# Side-chain changes in a nanobody directed at a TraR/DksA family regulator

The starting design is a 114-residue nanobody modelled against a TraR/DksA family transcriptional regulator from Solimonas terrae. Residues are numbered sequentially along each chain, without an antibody numbering scheme.

Target sequence: MPQDLRRQLEAQQVQYRTRLEQLERDRRRQGVALSADFAEQAGERENDEVVDALSVGTQVALTQVDRALQRADAGLWGVCERCGRAIADARLRKMPEATRCTRCASRD

Starting nanobody sequence: QVQLVESGGGLVQAGGSLRLSCAASGSIFSFNESGWYRQAPGKQRELVAAILFGGAVVYADSVKGRFTLSRDNAKNTVYLQMNSLKPEDTAVYYCNVIGLEIYWGQGTQVTVSS

Structure prediction before any mutation:
Amino acid sequence: MPQDLRRQLEAQQVQYRTRLEQLERDRRRQGVALSADFAEQAGERENDEVVDALSVGTQVALTQVDRALQRADAGLWGVCERCGRAIADARLRKMPEATRCTRCASRD
Amino acid sequence: QVQLVESGGGLVQAGGSLRLSCAASGSIFSFNESGWYRQAPGKQRELVAAILFGGAVVYADSVKGRFTLSRDNAKNTVYLQMNSLKPEDTAVYYCNVIGLEIYWGQGTQVTVSS
Repeated sequence: MPQDLRRQLEAQQVQYRTRLEQLERDRRRQGVALSADFAEQAGERENDEVVDALSVGTQVALTQVDRALQRADAGLWGVCERCGRAIADARLRKMPEATRCTRCASRD
Repeated sequence: QVQLVESGGGLVQAGGSLRLSCAASGSIFSFNESGWYRQAPGKQRELVAAILFGGAVVYADSVKGRFTLSRDNAKNTVYLQMNSLKPEDTAVYYCNVIGLEIYWGQGTQVTVSS
């Protein structure tokens, strides 16, 4: 793995971890500050659903970055996890977290 | 916690064969990449063979045609069949699984005498 791409992935990893911590703090604060007013509780539930969706999306992104870094440490970065062929250099430059070549990625 | 246990290492003469086994606590091989790595004295750990998420197997150039990686999902075990062993194959052999984290076994010594 090129060092510049590794640094990019490590920076993304920190960013996603930090974002998840912020979302979890927001969830805990909402749980403590529940109001007795039913209309306000409904609004708070709507915000909880938005926070949950953002948490899932951020966790998926973090998982992909973590997997790419772990594969790099295992010497498998740039090897398609589906077919074992090399992932195109242009694809890896655009998406260093990629674990599948373009052909295998289009089958999903 | 996932635990990986390697076995099958030992002392063998050049040209001989060994079969390494890596047994897992739980059904982790079916859905994860796994493989064999080795570390010779004074060297860094290197990939020997890996089975990828899609089932394809990749080998280091130095072992192609001599080593065969296989997986038995029912037994939660991966194997490394090592044929035509050479003194340069002497190392501690580790198995791994790449899941949410990398899990490593404790290693098994392979020594190939001339």

The nanobody sits across the end of a target helix and the loop that follows it. On the helix, E33 of CDR1 forms salt bridges with target R67 and R71, while also lying near the like charge of target E81. Framework Y37 rests against target A74 and hydrogen-bonds to its backbone. CDR3 meets target Q70 through I98, I102 and the backbone of L100. On the loop, CDR2 covers target L76, E81 and C83, with F53 and G54 making backbone-to-backbone hydrogen bonds to E81.

All structures and effects described here are computed, drawn from predicted complexes assessed at their interface rather than from measurement. Each variant is compared with the baseline, the best design up to that point.

## L100G

L100G, in CDR3, is predicted to be tolerated, and the baseline stands. Glycine keeps the backbone hydrogen bond to target Q70, and binder I98 gains a contact with target R71. Because this position binds through its main chain, the leucine side chain appears dispensable.

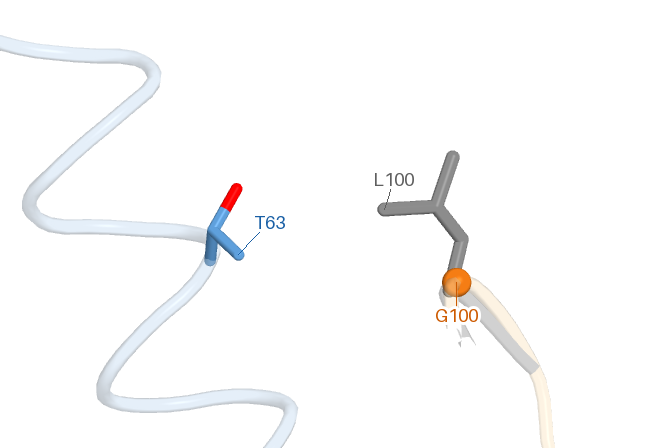
L100G beside target T63, with the old side chain in gray, the new one in orange and target residues in blue. Each close-up shows one of several predicted models, with close polar atoms joined by dashes; only those that persist from model to model count as bonds in the text.

## G54L + G99H

The calculation is indifferent to G54L + G99H, which is not retained. In CDR2, L54 preserves the backbone bond to target E81 and adds contact with target R82, while binder L52 reaches target V79. In CDR3, H99 has no steady partner where glycine grazed target Q70. Additional contact evidently need not bring a predicted gain.

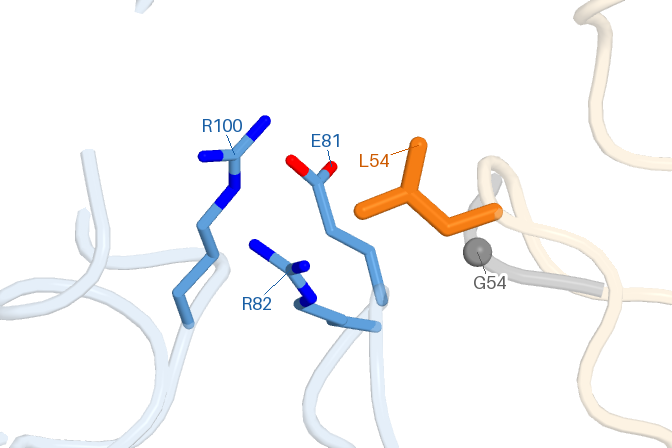
G54L with target E81, R82 and R100.

## E33Q

E33Q is expected to reduce affinity sharply and is discarded. No reliable binding arrangement emerges. Glutamine is nearly the same size as glutamate but neutral, so it cannot form salt bridges with target R67 and R71. The attraction to these arginines seems to matter much more than any repulsion from target E81.

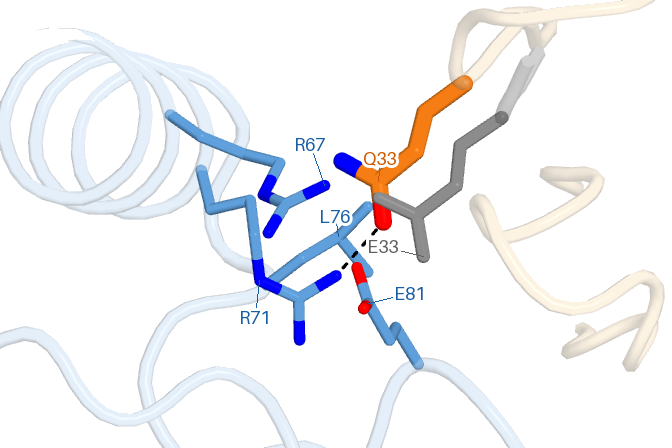
E33Q with target R67, R71, L76 and E81.

## V58I

V58I is favored by the calculation and becomes the baseline. Both side chains lie at the edge of CDR2's reach, only brushing target L76, V79 and G84. An extra methylene may suit this nonpolar patch, but the unchanged contacts do not explain the gain.

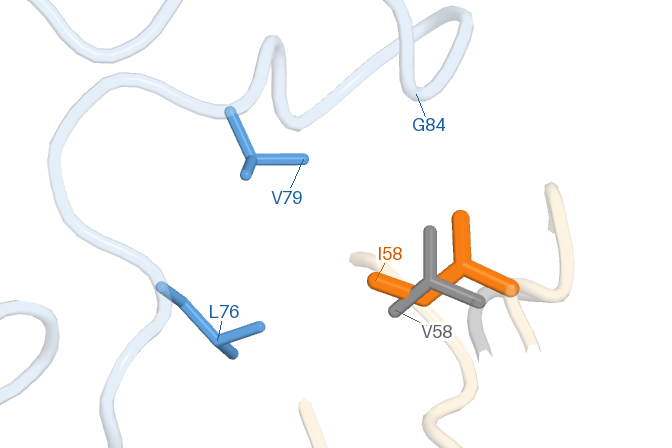
V58I with target L76, V79 and G84.

## E101R

Reversing a CDR3 charge with E101R is predicted to be tolerated, though it is not adopted. Either residue only skims target Q70, and binder A56 loses its contact with target C83. Charge probably matters little at a position with no charged partner.

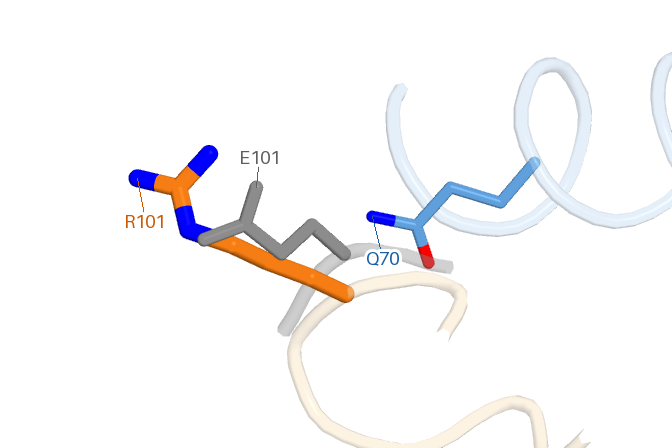
E101R with target Q70.

## E33H + F53L

E33H + F53L is predicted to be severely damaging, leaving the baseline in place. The complex cannot be modelled with confidence. Histidine removes the carboxylate that paired with target R67 and R71, and leucine replaces a ring that lay against target E81. The effects are not separated, but E33Q suggests that the lost charge could suffice.

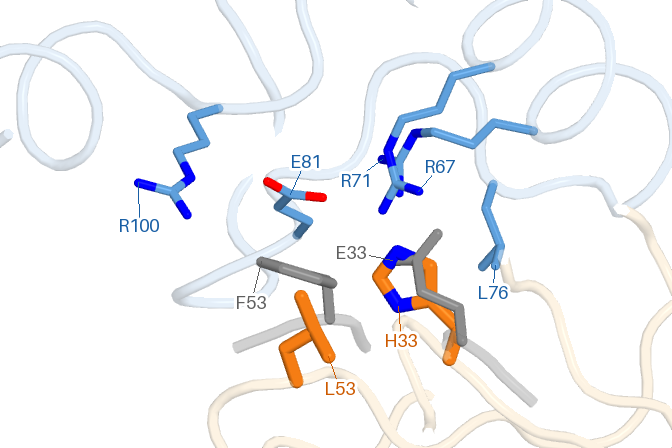
E33H + F53L with target R67, R71, L76, E81 and R100.

## E33Y + G99H

The calculation strongly disfavors E33Y + G99H, and it is dropped. Again the nanobody finds no dependable placement. H99 has already appeared in a tolerated variant, so suspicion falls on Y33, whose bulky, neutral ring cannot reproduce the ion pairs with the target's arginines.

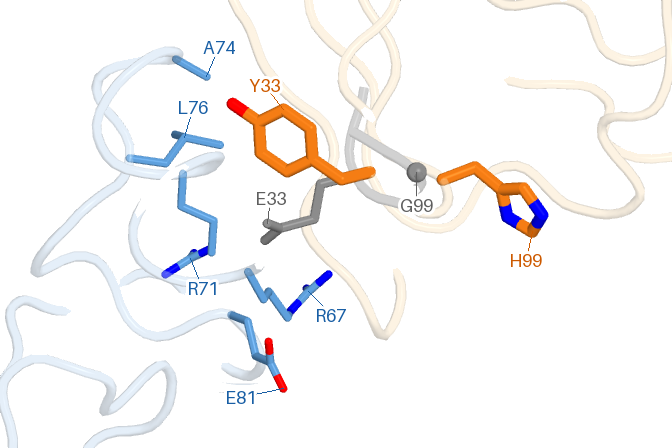
E33Y + G99H laid onto the earlier design's pose, with target R67, R71, A74, L76 and E81.

## F53A

F53A is expected to enhance affinity and joins V58I in the baseline. Alanine still touches target E81, although the backbone hydrogen bond from this position disappears. A large hydrophobic ring may be poorly suited to such charged surroundings, but the contacts themselves offer no clear reason for the improvement.

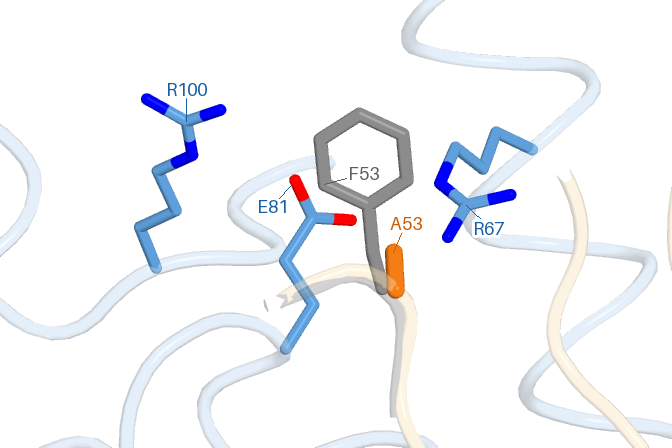
F53A with target R67, E81 and R100.

## E33D + A56S + L100G + E101R

Together, E33D + A56S + L100G + E101R are predicted to be neutral and are not carried forward. D33 keeps both salt bridges and also touches target L76, suggesting that a shorter acid can serve here. S56 stays against target C83 and adds a hydrogen bond to the backbone of target R82. G100 and R101 meet target Q70 as their predecessors did, while binder I98 exchanges target A74 for R71.

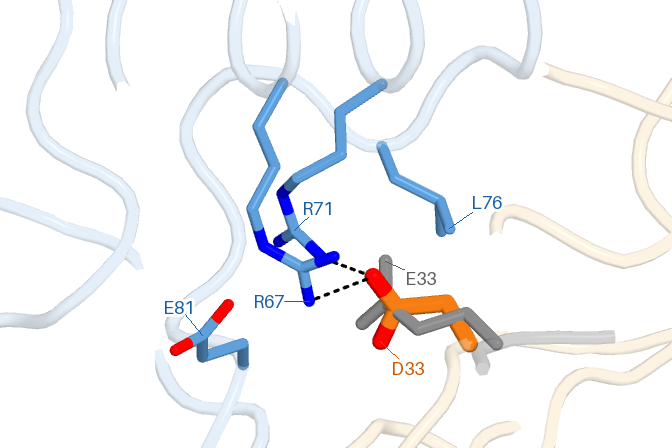
E33D with target R67, R71, L76 and E81.

## G99L

G99L is expected to leave affinity about the same, so glycine stays. Leucine makes only the same glancing contact with target Q70, although binder I102 picks up target D73. The added side chain seems to find little to lie against.

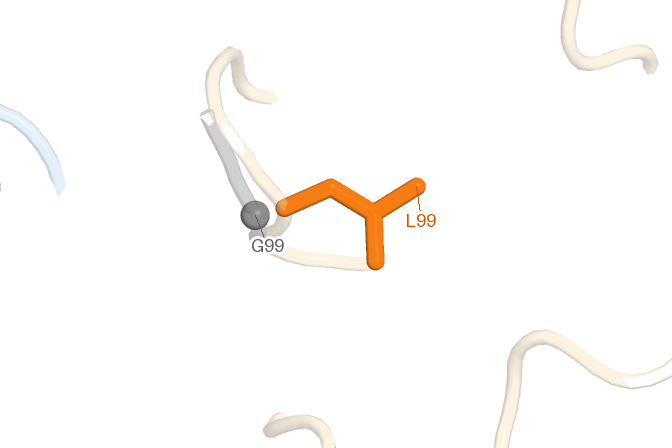
G99L, with no target residue close enough to be drawn.

## E33D + L100G

E33D + L100G is predicted to be advantageous, and both changes enter the baseline. D33 pairs with target R67 and R71 and touches L76, while G100 retains its backbone bond to target Q70. Binder I98 loses target A74, but CDR2 engages more fully: G55 and A56 form backbone hydrogen bonds with target E81, and A56 contacts target R82.

The shorter acid may let the loop settle differently, although E33D is never tested alone. The same pair brought no gain alongside A56S and E101R, so its benefit appears to depend on context.

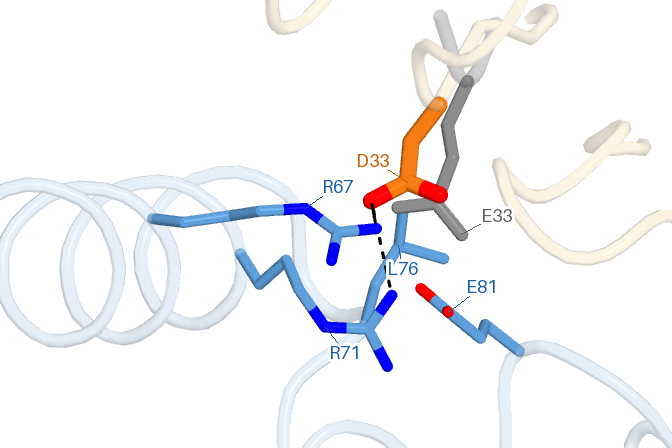
E33D with target R67, R71, L76 and E81.

## L52Y + I58Y

Placing two tyrosines in CDR2, L52Y + I58Y, is expected to reduce affinity substantially, and the baseline is kept. Y52 retains leucine's contacts with target L76 and E81, adds V79 and hydrogen-bonds to the L76 backbone. Y58, however, loses the contact that isoleucine by now makes with target V79. Binder A56 gains contact with target E81, but D33 leaves target L76, Y37 no longer lies against target A74, and G54 loses its bond to target E81. The two rings together may disturb how the nanobody is seated.

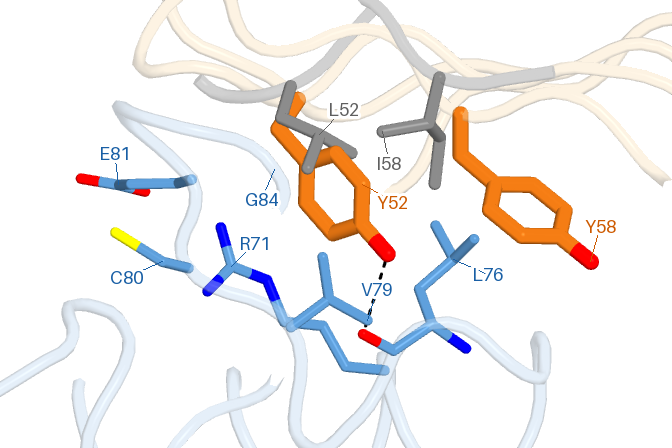
L52Y + I58Y with target R71, L76, V79, C80, E81 and G84.

## F31G + L52Y + G99F + E101R

The calculation favors F31G + L52Y + G99F + E101R, which becomes the new baseline. Y52 spreads over target R71, L76, V79 and E81, and its hydrogen bond to the L76 backbone returns. Positions 31 and 99 have no steady partner before or after, and position 101 remains marginal. Binder A50, A56 and I102 gain contacts with target L76, E81 and D73, respectively. D33 gives up target R67 and L76 but keeps R71, and G54 loses its bond to target E81.

Tyrosine, with a broad ring and a polar tip, is a plausible contributor, though it is not isolated. Its presence here suggests that the previous loss arose from I58Y or from pairing the two rings.

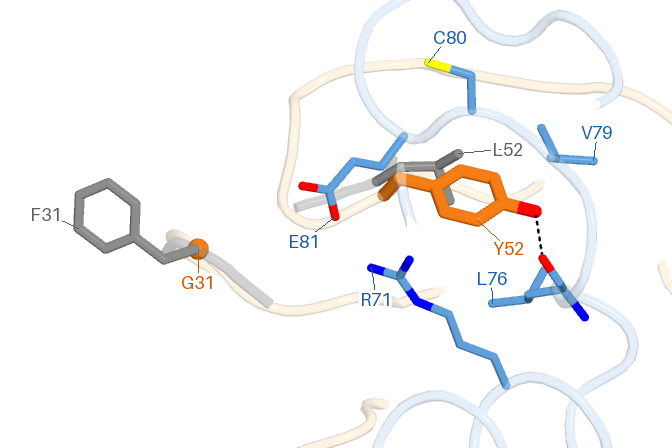
L52Y and F31G with target R71, L76, V79, C80 and E81.

## G54V + I98P

G54V + I98P is predicted to be damaging and is set aside. V54 makes firmer contact with target E81 and R82, but P98 touches only target A74, where isoleucine covered Q70 and R71. Binder Y37 loses its packing against target A74 and G55 its bond to target E81, even as D33 regains target L76 and moves away from E81. Since leucine at position 54 was tolerated in an earlier pair, proline, with its constrained backbone and short reach, is the likelier cause.

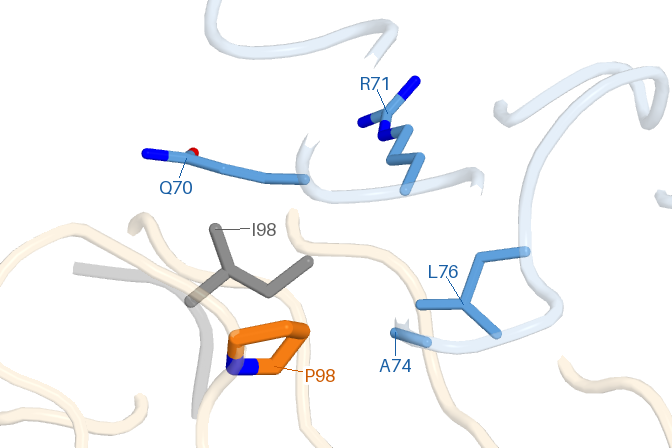
I98P with target Q70, R71, A74 and L76.

## A53S + I98L

A53S + I98L is predicted to be tolerated without displacing the baseline. S53 hydrogen-bonds to target R71 and E81, which alanine only approached. L98 keeps target Q70 and R71 and adds A74, binder A56 regains target C83, and D33 is no longer close to target E81. The new hydrogen bonds may merely replace bonds to water, while leucine appears to do the work of isoleucine.

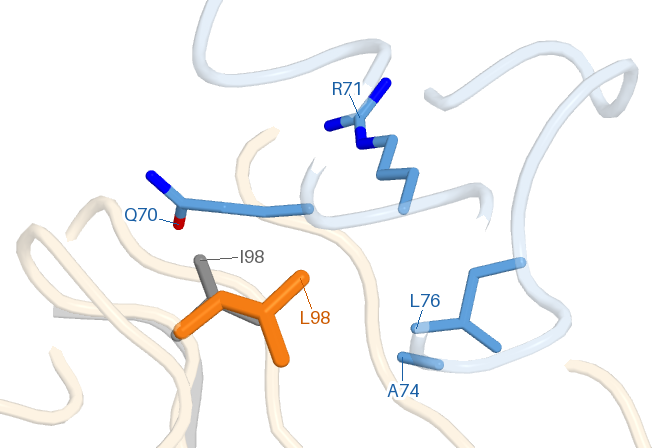
I98L with target Q70, R71, A74 and L76.

## Y52K + I102L

Y52K + I102L is expected to reduce affinity greatly and is rejected. No trustworthy complex is obtained. Lysine replaces the ring covering target L76 and V79 with a flexible, positive side chain near target R71. Leucine is a milder change for I102, which lay against target Q70, D73 and A74. Y52K is therefore the more probable cause, although neither is tested alone.

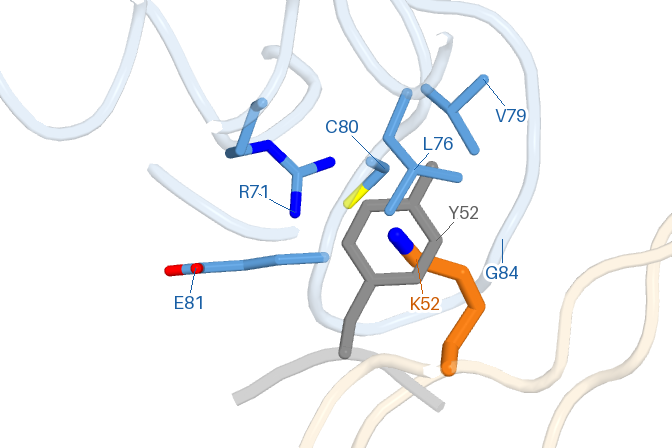
Y52K with target R71, L76, V79, C80, E81 and G84.

## The resulting design

The best design carries F31G + E33D + L52Y + F53A + V58I + G99F + L100G + E101R. It is favored over the starting nanobody by a wide margin, and its interface is predicted with confidence.

Final nanobody sequence: QVQLVESGGGLVQAGGSLRLSCAASGSIFSGNDSGWYRQAPGKQRELVAAIYAGGAVIYADSVKGRFTLSRDNAKNTVYLQMNSLKPEDTAVYYCNVIFGRIYWGQGTQVTVSS

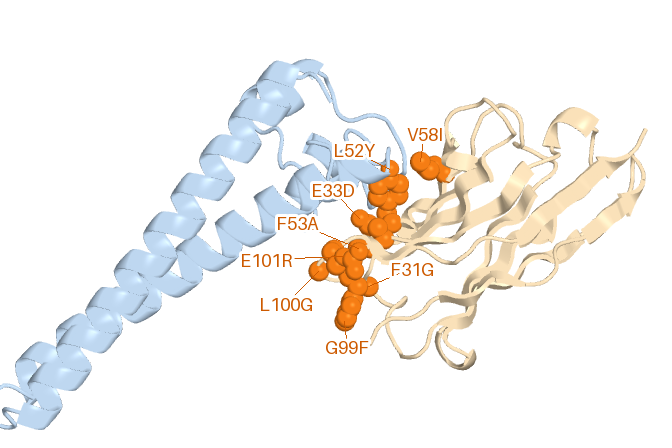
The whole final complex, with the target in pale blue, the binder in pale orange and side chains that differ from the start as orange spheres.

## What the predictions favor at this site

The clearest preference is for an acid at binder position 33, facing target R71. Glutamate and aspartate both serve, and the best design manages without the second bridge to target R67. The nonpolar patch at target L76 and V79 favors hydrophobic cover, supplied by binder L47, A50 and Y52, with isoleucine preferred to valine at nearby position 58. Along the target helix, binder Y37 holds A74, while aliphatic side chains at 98 and 102 cover Q70, R71, D73 and A74.

Other contacts rely on the main chain: binder G55 and A56 bond to target E81, and G100 to target Q70. A small residue, alanine or serine, suits position 53, whereas positions 99 and 101 appear permissive.

The predictions argue most firmly against removing the negative charge at position 33. Lysine at 52, tyrosine at 58 and proline at 98 also look best avoided, although each is seen only alongside another change.